Biochemist: A phenylalanine on a strand of the bacterial toxin RelE lies in the middle of the site our nanobody covers, with helices alongside.

The target is: MENYKPYFAPEFLKQTEKHQHLKKILAKKVRLLCENPYANCKSELLVGELKGLRSARVTKSFRIIFTICEECRNRKFQNLVGCSNTICKEMDLKTTIFLTFGTHDMAYSKKPSIK

The starting nanobody, numbered sequentially rather than by an antibody scheme, is: EVQLQASGGGLVQAGGSLRLSCAASGRTFNILNMAWFRQAPGKEREFVTAIRWDGSDTSYTDSVKGRFTISRDNAKNTVYLEMNSLKPEDTAVYYCATSYSNPFDVLERAEEYNYWGQGTQVTVSS

Modelled complex:
Amino acid sequence: MENYKPYFAPEFLKQTEKHQHLKKILAKKVRLLCENPYANCKSELLVGELKGLRSARVTKSFRIIFTICEECRNRKFQNLVGCSNTICKEMDLKTTIFLTFGTHDMAYSKKPSIK
Amino acid sequence: EVQLQASGGGLVQAGGSLRLSCAASGRTFNILNMAWFRQAPGKEREFVTAIRWDGSDTSYTDSVKGRFTISRDNAKNTVYLEMNSLKPEDTAVYYCATSYSNPFDVLERAEEYNYWGQGTQVTVSS
């Protein structure tokens, strides 16, 4: 299976710095989501205001909010994540875009952005 | 794909200095932790030094502390290794490597690095 390349939004990095006790499991989950972002880590499509994005489980309480460049491009979600046409054109279609990270309540409460 | 191009090796007398460069290309990634490893003939590849993508953390193997300095220029996607007070024991092929799937830590194990350059020969004569 082809690997996906990671792209880390600044908000994702900011949130992960707040939870350094989770960095080892985060590294494992990031790697798994780059191997198969559709099947691994209980990846699922979101509904409601975040419709079109995906969540993955890190622990029972913690989630990654992400998207897949090829899926985002096919469904025209670039505006939801704030990706400009220039940035979108430069990304490999097989890119997993890590948008934010947090507890279940916090991860879904903030509108994500690639910037 | 990330492509790594290491350069700057050569022959130098003991006590001398060399500067290695490793340029990374492949613009779809925004996070590249970088490391140098080396392998002498008949030995296993060993960790030398690593630097975090933002430059906020570095790690050095004990035998090079105080003599080697890693730095990076993110505008050029290049890391540098300044090697001073070189010893014959530093003779090896030096490899640069990158890890982009773990942006959180600089790691010392070769298994944690996803892409590897071809290497550059450093030979230190007595």

Structural biologist: That is the target's F8. Every structure and every effect on binding we discuss is computed, not measured. Each trial alters the nanobody and is compared with the baseline, the best design so far.

Biochemist: The first trial pairs Y100->W and S101->N in CDR3. Y100 rests on the target's P6, and S101 grazes its A27 and V30. What happens?

Structural biologist: Predicted affinity decreases, and no reliable binding geometry emerges. The larger ring may crowd P6, or the amide may suit nonpolar neighbors poorly; the pair can't be separated.

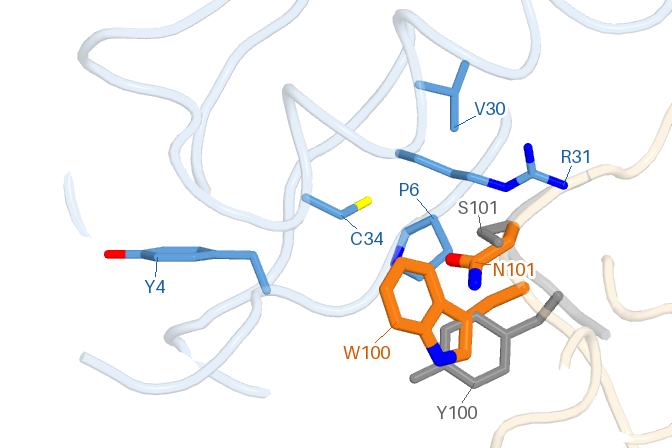
Y100->W and S101->N near the target's P6, V30 and C34, with old side chains gray, new ones orange and target residues blue. Throughout, dashed lines are the polar contacts of just the one model drawn; the text follows the consensus of the predictions, so the two can differ.

Biochemist: And F104->Y? This CDR3 ring nestles among the target's helical residues F12, T16, K23, L26 and A27.

Structural biologist: Computed binding goes down, and the nanobody's placement is uncertain. Tyrosine adds only a hydroxyl, so this largely nonpolar pocket probably lacks room or a partner for it.

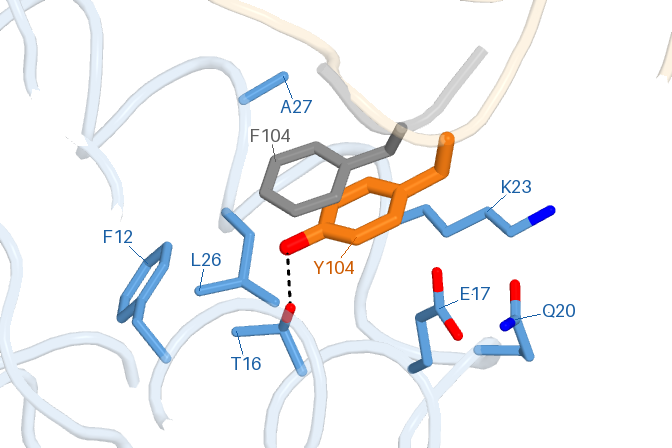
F104->Y among the target's F12, T16, K23, L26 and A27.

Biochemist: What about F29->E with N102->A? F29, in CDR1, lies against the target's K5 and P6, while N102, in CDR3, brushes its A27.

Structural biologist: The pair is computed to be unfavorable, with no dependable model of the complex. Perhaps a carboxylate can't replace the ring's packing, even near a lysine, though N102->A could also be responsible.

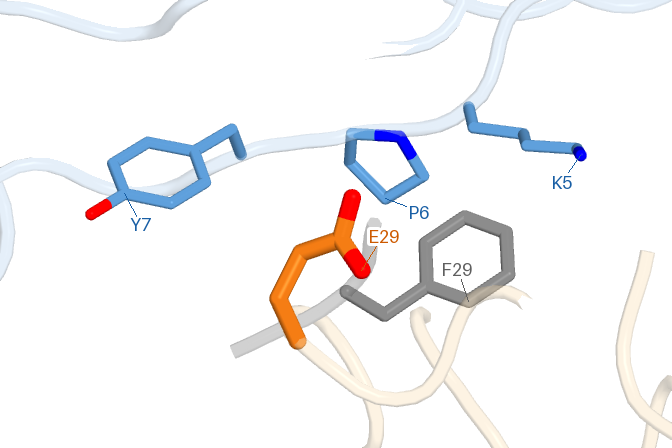
F29->E, laid onto the earlier design's pose, beside the target's K5, P6 and Y7.

Biochemist: Next is S101->M alone, replacing the serine that skims the target's A27 and V30.

Structural biologist: Predicted affinity increases greatly, and this becomes the baseline. M101 packs against the target's E2, P6 and C34. Its long, flexible, nonpolar side chain probably fills space that serine leaves empty between strand and helix.

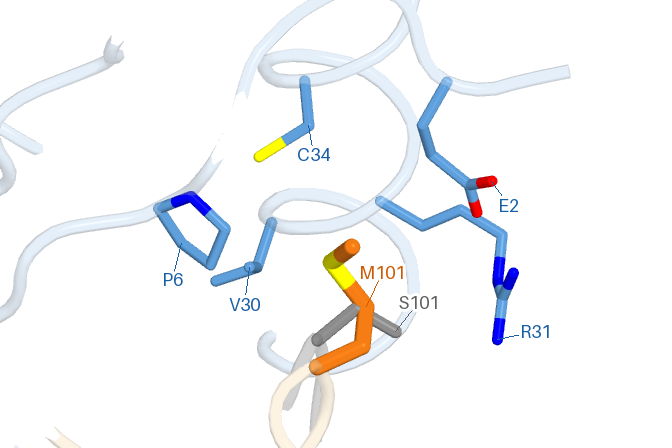
S101->M with the target's E2, P6, V30, R31 and C34.

Biochemist: How does F104->M fare? The ring now touches the target's V30 as well as its earlier partners.

Structural biologist: The modelled interaction gets much weaker, with no trustworthy arrangement to inspect. Methionine is also hydrophobic, but presumably lacks the broad, rigid face that fits here.

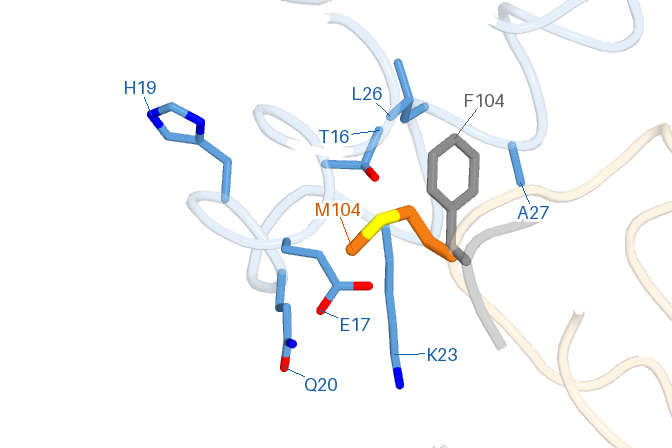
F104->M near the target's T16, K23, L26 and A27.

Biochemist: Take R27->Y with M101->I. R27, in CDR1, forms a salt bridge with the target's D92, and M101 meets its E2, P6 and C34.

Structural biologist: Together they are predicted to be very harmful, and the binding mode is unresolved. Tyrosine gives up the charge, and isoleucine is shorter and branched; either could be costly.

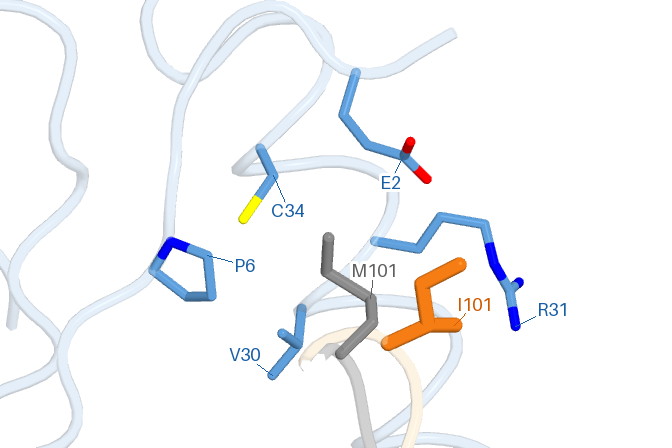
M101->I facing the target's E2, P6, V30, R31 and C34.

Biochemist: What of F29->W with D105->E? F29 contacts the target's K5 and P6, and D105, in CDR3, packs and forms a salt bridge with its K23.

Structural biologist: Computed binding goes up, so both swaps enter the baseline. W29 lies against the target's Y7, E90 and M91. E105 still touches K23 but pairs its charge with the target's K24. The broader ring or the longer acid could explain the gain.

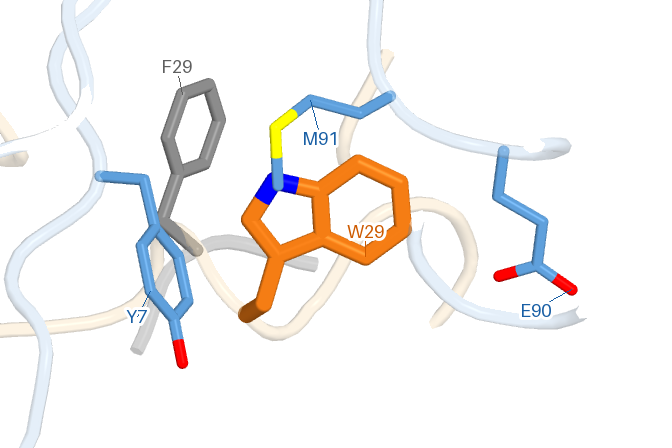
F29->W, with the old binder laid onto the new pose, by the target's Y7, E90 and M91.

Biochemist: Then E105->W, at the glutamate beside the target's K23 and K24?

Structural biologist: Predicted affinity decreases sharply, leaving no credible docked structure. An uncharged, bulky ring is probably a poor substitute for an acid next to those lysines.

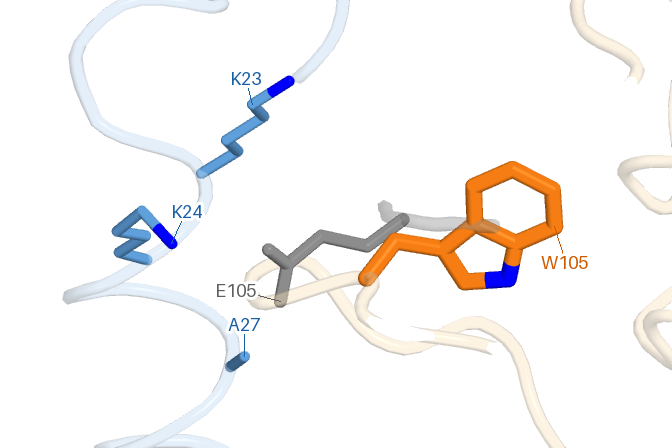
E105->W, laid onto the earlier design's pose, near the target's K23, K24 and A27.

Biochemist: Consider P103->I with F104->G. P103, in CDR3, sits on the target's F8 and L13, and F104 occupies the helical pocket.

Structural biologist: This is computed to be highly unfavorable, and the complex is poorly defined. Glycine would empty the pocket, and losing proline may loosen the loop, but their shares are unknown.

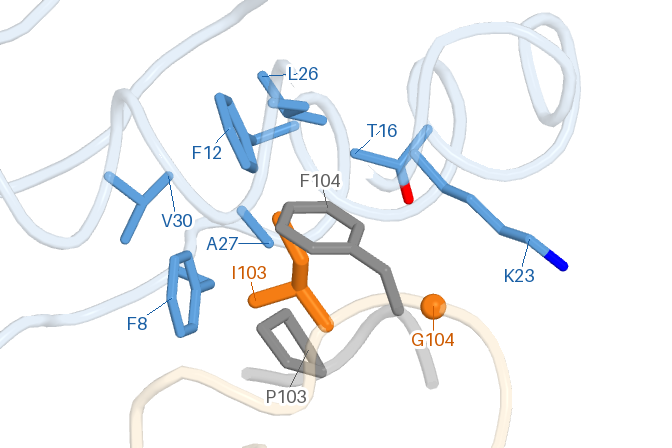
P103->I and F104->G with the target's F8, F12, T16, L26 and V30.

Biochemist: And L32->I in CDR1, where leucine leans on the target's F8?

Structural biologist: The modelled interaction gets stronger, and the swap is carried forward. I32 also leans on F8, while the nanobody's R27 loses a hydrogen bond to the backbone of the target's E90. The contacts don't explain the gain.

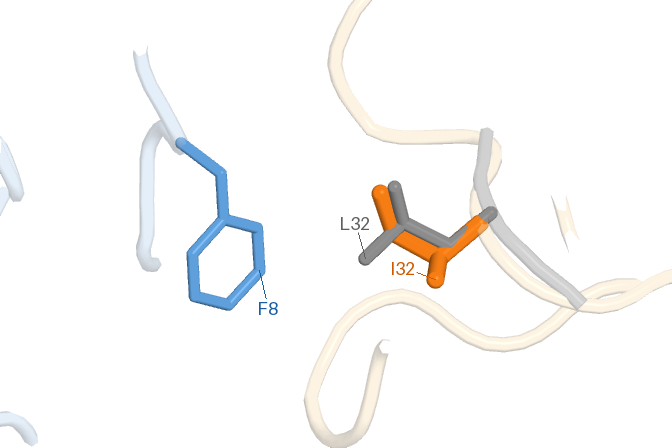
L32->I beside the target's F8.

Biochemist: In CDR2, W53 covers the target's L13. What does W53->V do?

Structural biologist: Computed binding goes down steeply. V53 makes no lasting contact with the target, probably because it is too short to reach that leucine.

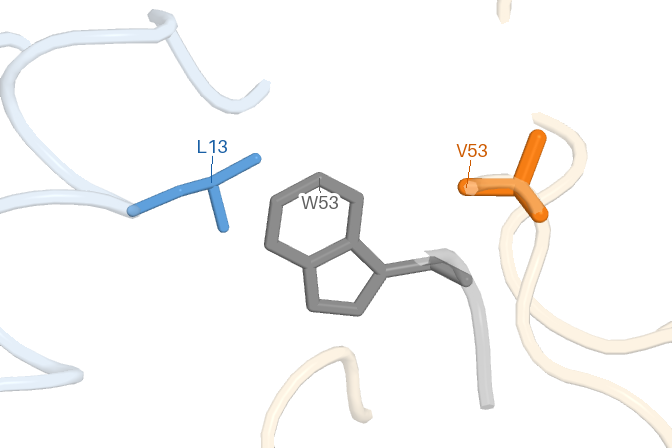
W53->V opposite the target's L13.

Biochemist: How about F104->L, in the pocket lined by the target's F12, L26 and V30?

Structural biologist: It is predicted to be very harmful, with no convincing placement. Like methionine, leucine suggests that hydrophobicity is not enough without the ring's size and shape.

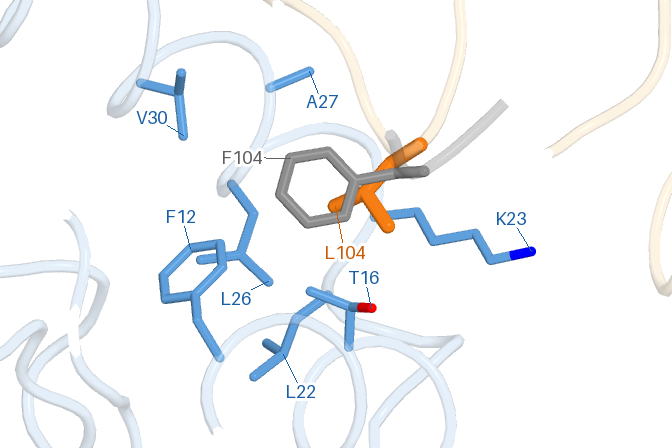
F104->L among the target's F12, T16, K23, L26, A27 and V30.

Biochemist: Now W29->F with S99->T. W29 touches the target's Y7, E90 and M91; S99, in CDR3, has no persistent partner on the target.

Structural biologist: Predicted affinity decreases. F29 packs on the target's K5 instead, and T99 stays out of steady contact. The nanobody's N30 moves its backbone hydrogen bond from the target's P6 to F8 and packs on Y7, I31 takes over from I32 against F8, and the nanobody's Y115 loses a hydrogen bond to K5. Ring size may govern how CDR1 settles, though T99 could act indirectly.

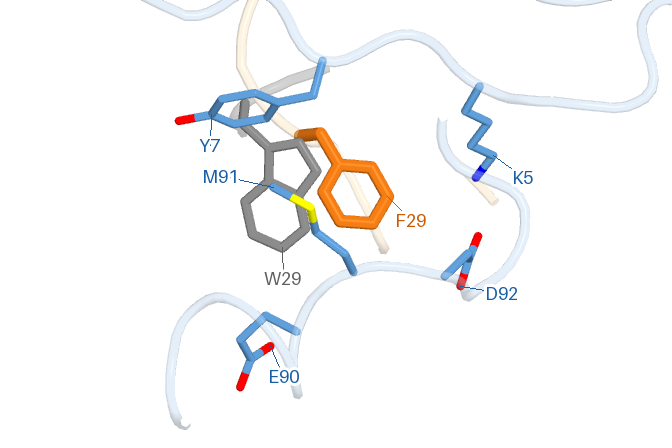
W29->F with the target's K5, Y7, E90 and M91.

Biochemist: What about R27->H with F104->I? R27 pairs with the target's D92, and F104 fills the pocket between its helices.

Structural biologist: The modelled interaction gets far weaker, and the geometry is too uncertain to read. Histidine is shorter than arginine and mostly neutral, while isoleucine lacks a ring. Earlier swaps make position 104 a likely culprit, but neither change is isolated.

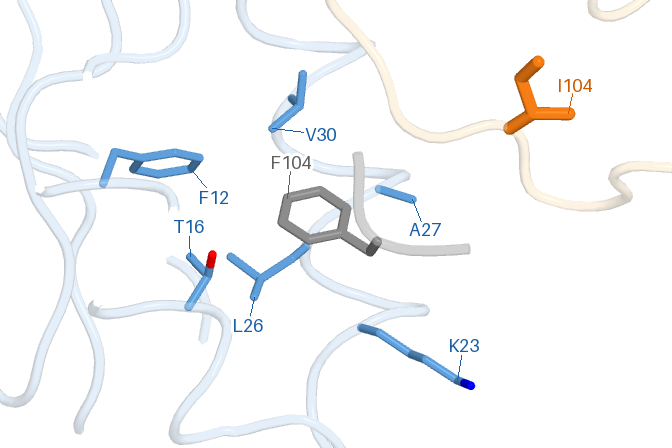
F104->I, laid onto the earlier design's pose, among the target's F12, T16, L26 and V30.

Biochemist: And M101->S? The methionine at this point packs against the target's E2, P6, V30, R31 and C34.

Structural biologist: Computed binding goes down. S101 only grazes the target's E2, P6, F8 and V30, and the nanobody's N30 loses its hydrogen bond to the P6 backbone. That supports the idea that methionine fills a gap.

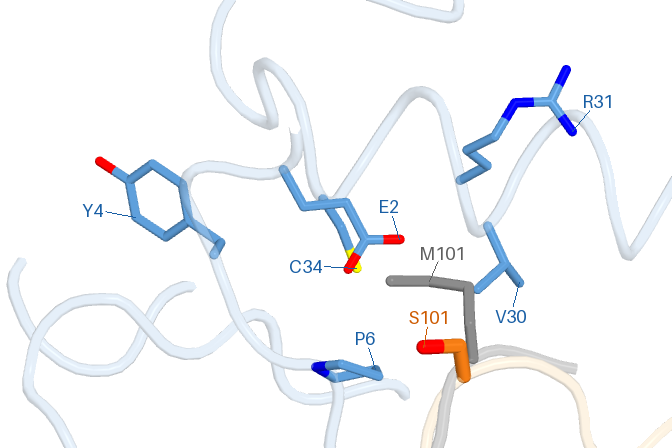
M101->S near the target's E2, P6, V30, R31 and C34.

Biochemist: Which design comes out best overall?

Structural biologist: The one carrying F29->W, L32->I, S101->M and D105->E. Its predicted affinity is far above the start's, and its interface is modelled with confidence.

Its sequence is: EVQLQASGGGLVQAGGSLRLSCAASGRTWNIINMAWFRQAPGKEREFVTAIRWDGSDTSYTDSVKGRFTISRDNAKNTVYLEMNSLKPEDTAVYYCATSYMNPFEVLERAEEYNYWGQGTQVTVSS

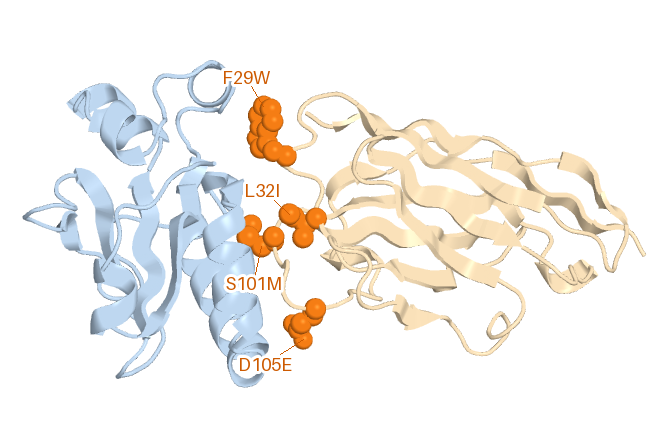
The final complex, with the target pale blue, the binder pale orange and side chains that differ from the start as orange spheres.

Biochemist: So what does this target want from a binder?

Structural biologist: The predictions favor well-fitted nonpolar side chains: phenylalanine at 104 between the target's helices, a long methionine at 101 reaching its P6 and C34, a large ring at 53 over its L13, and isoleucine at 32 on its F8. Tryptophan at 29 also looks preferable, and the nanobody's Y100 and P103 pack along the strand, though these were only changed in pairs.

Around that core, the models keep the nanobody's R27 paired with the target's D92, and its R52 with the target's E17. An acid at 105 fares much better than tryptophan, although E105 is not among the final model's contacts. The predictions argue against shrinking 53 or 101, and against either adding a hydroxyl to the ring at 104 or replacing it with an aliphatic chain.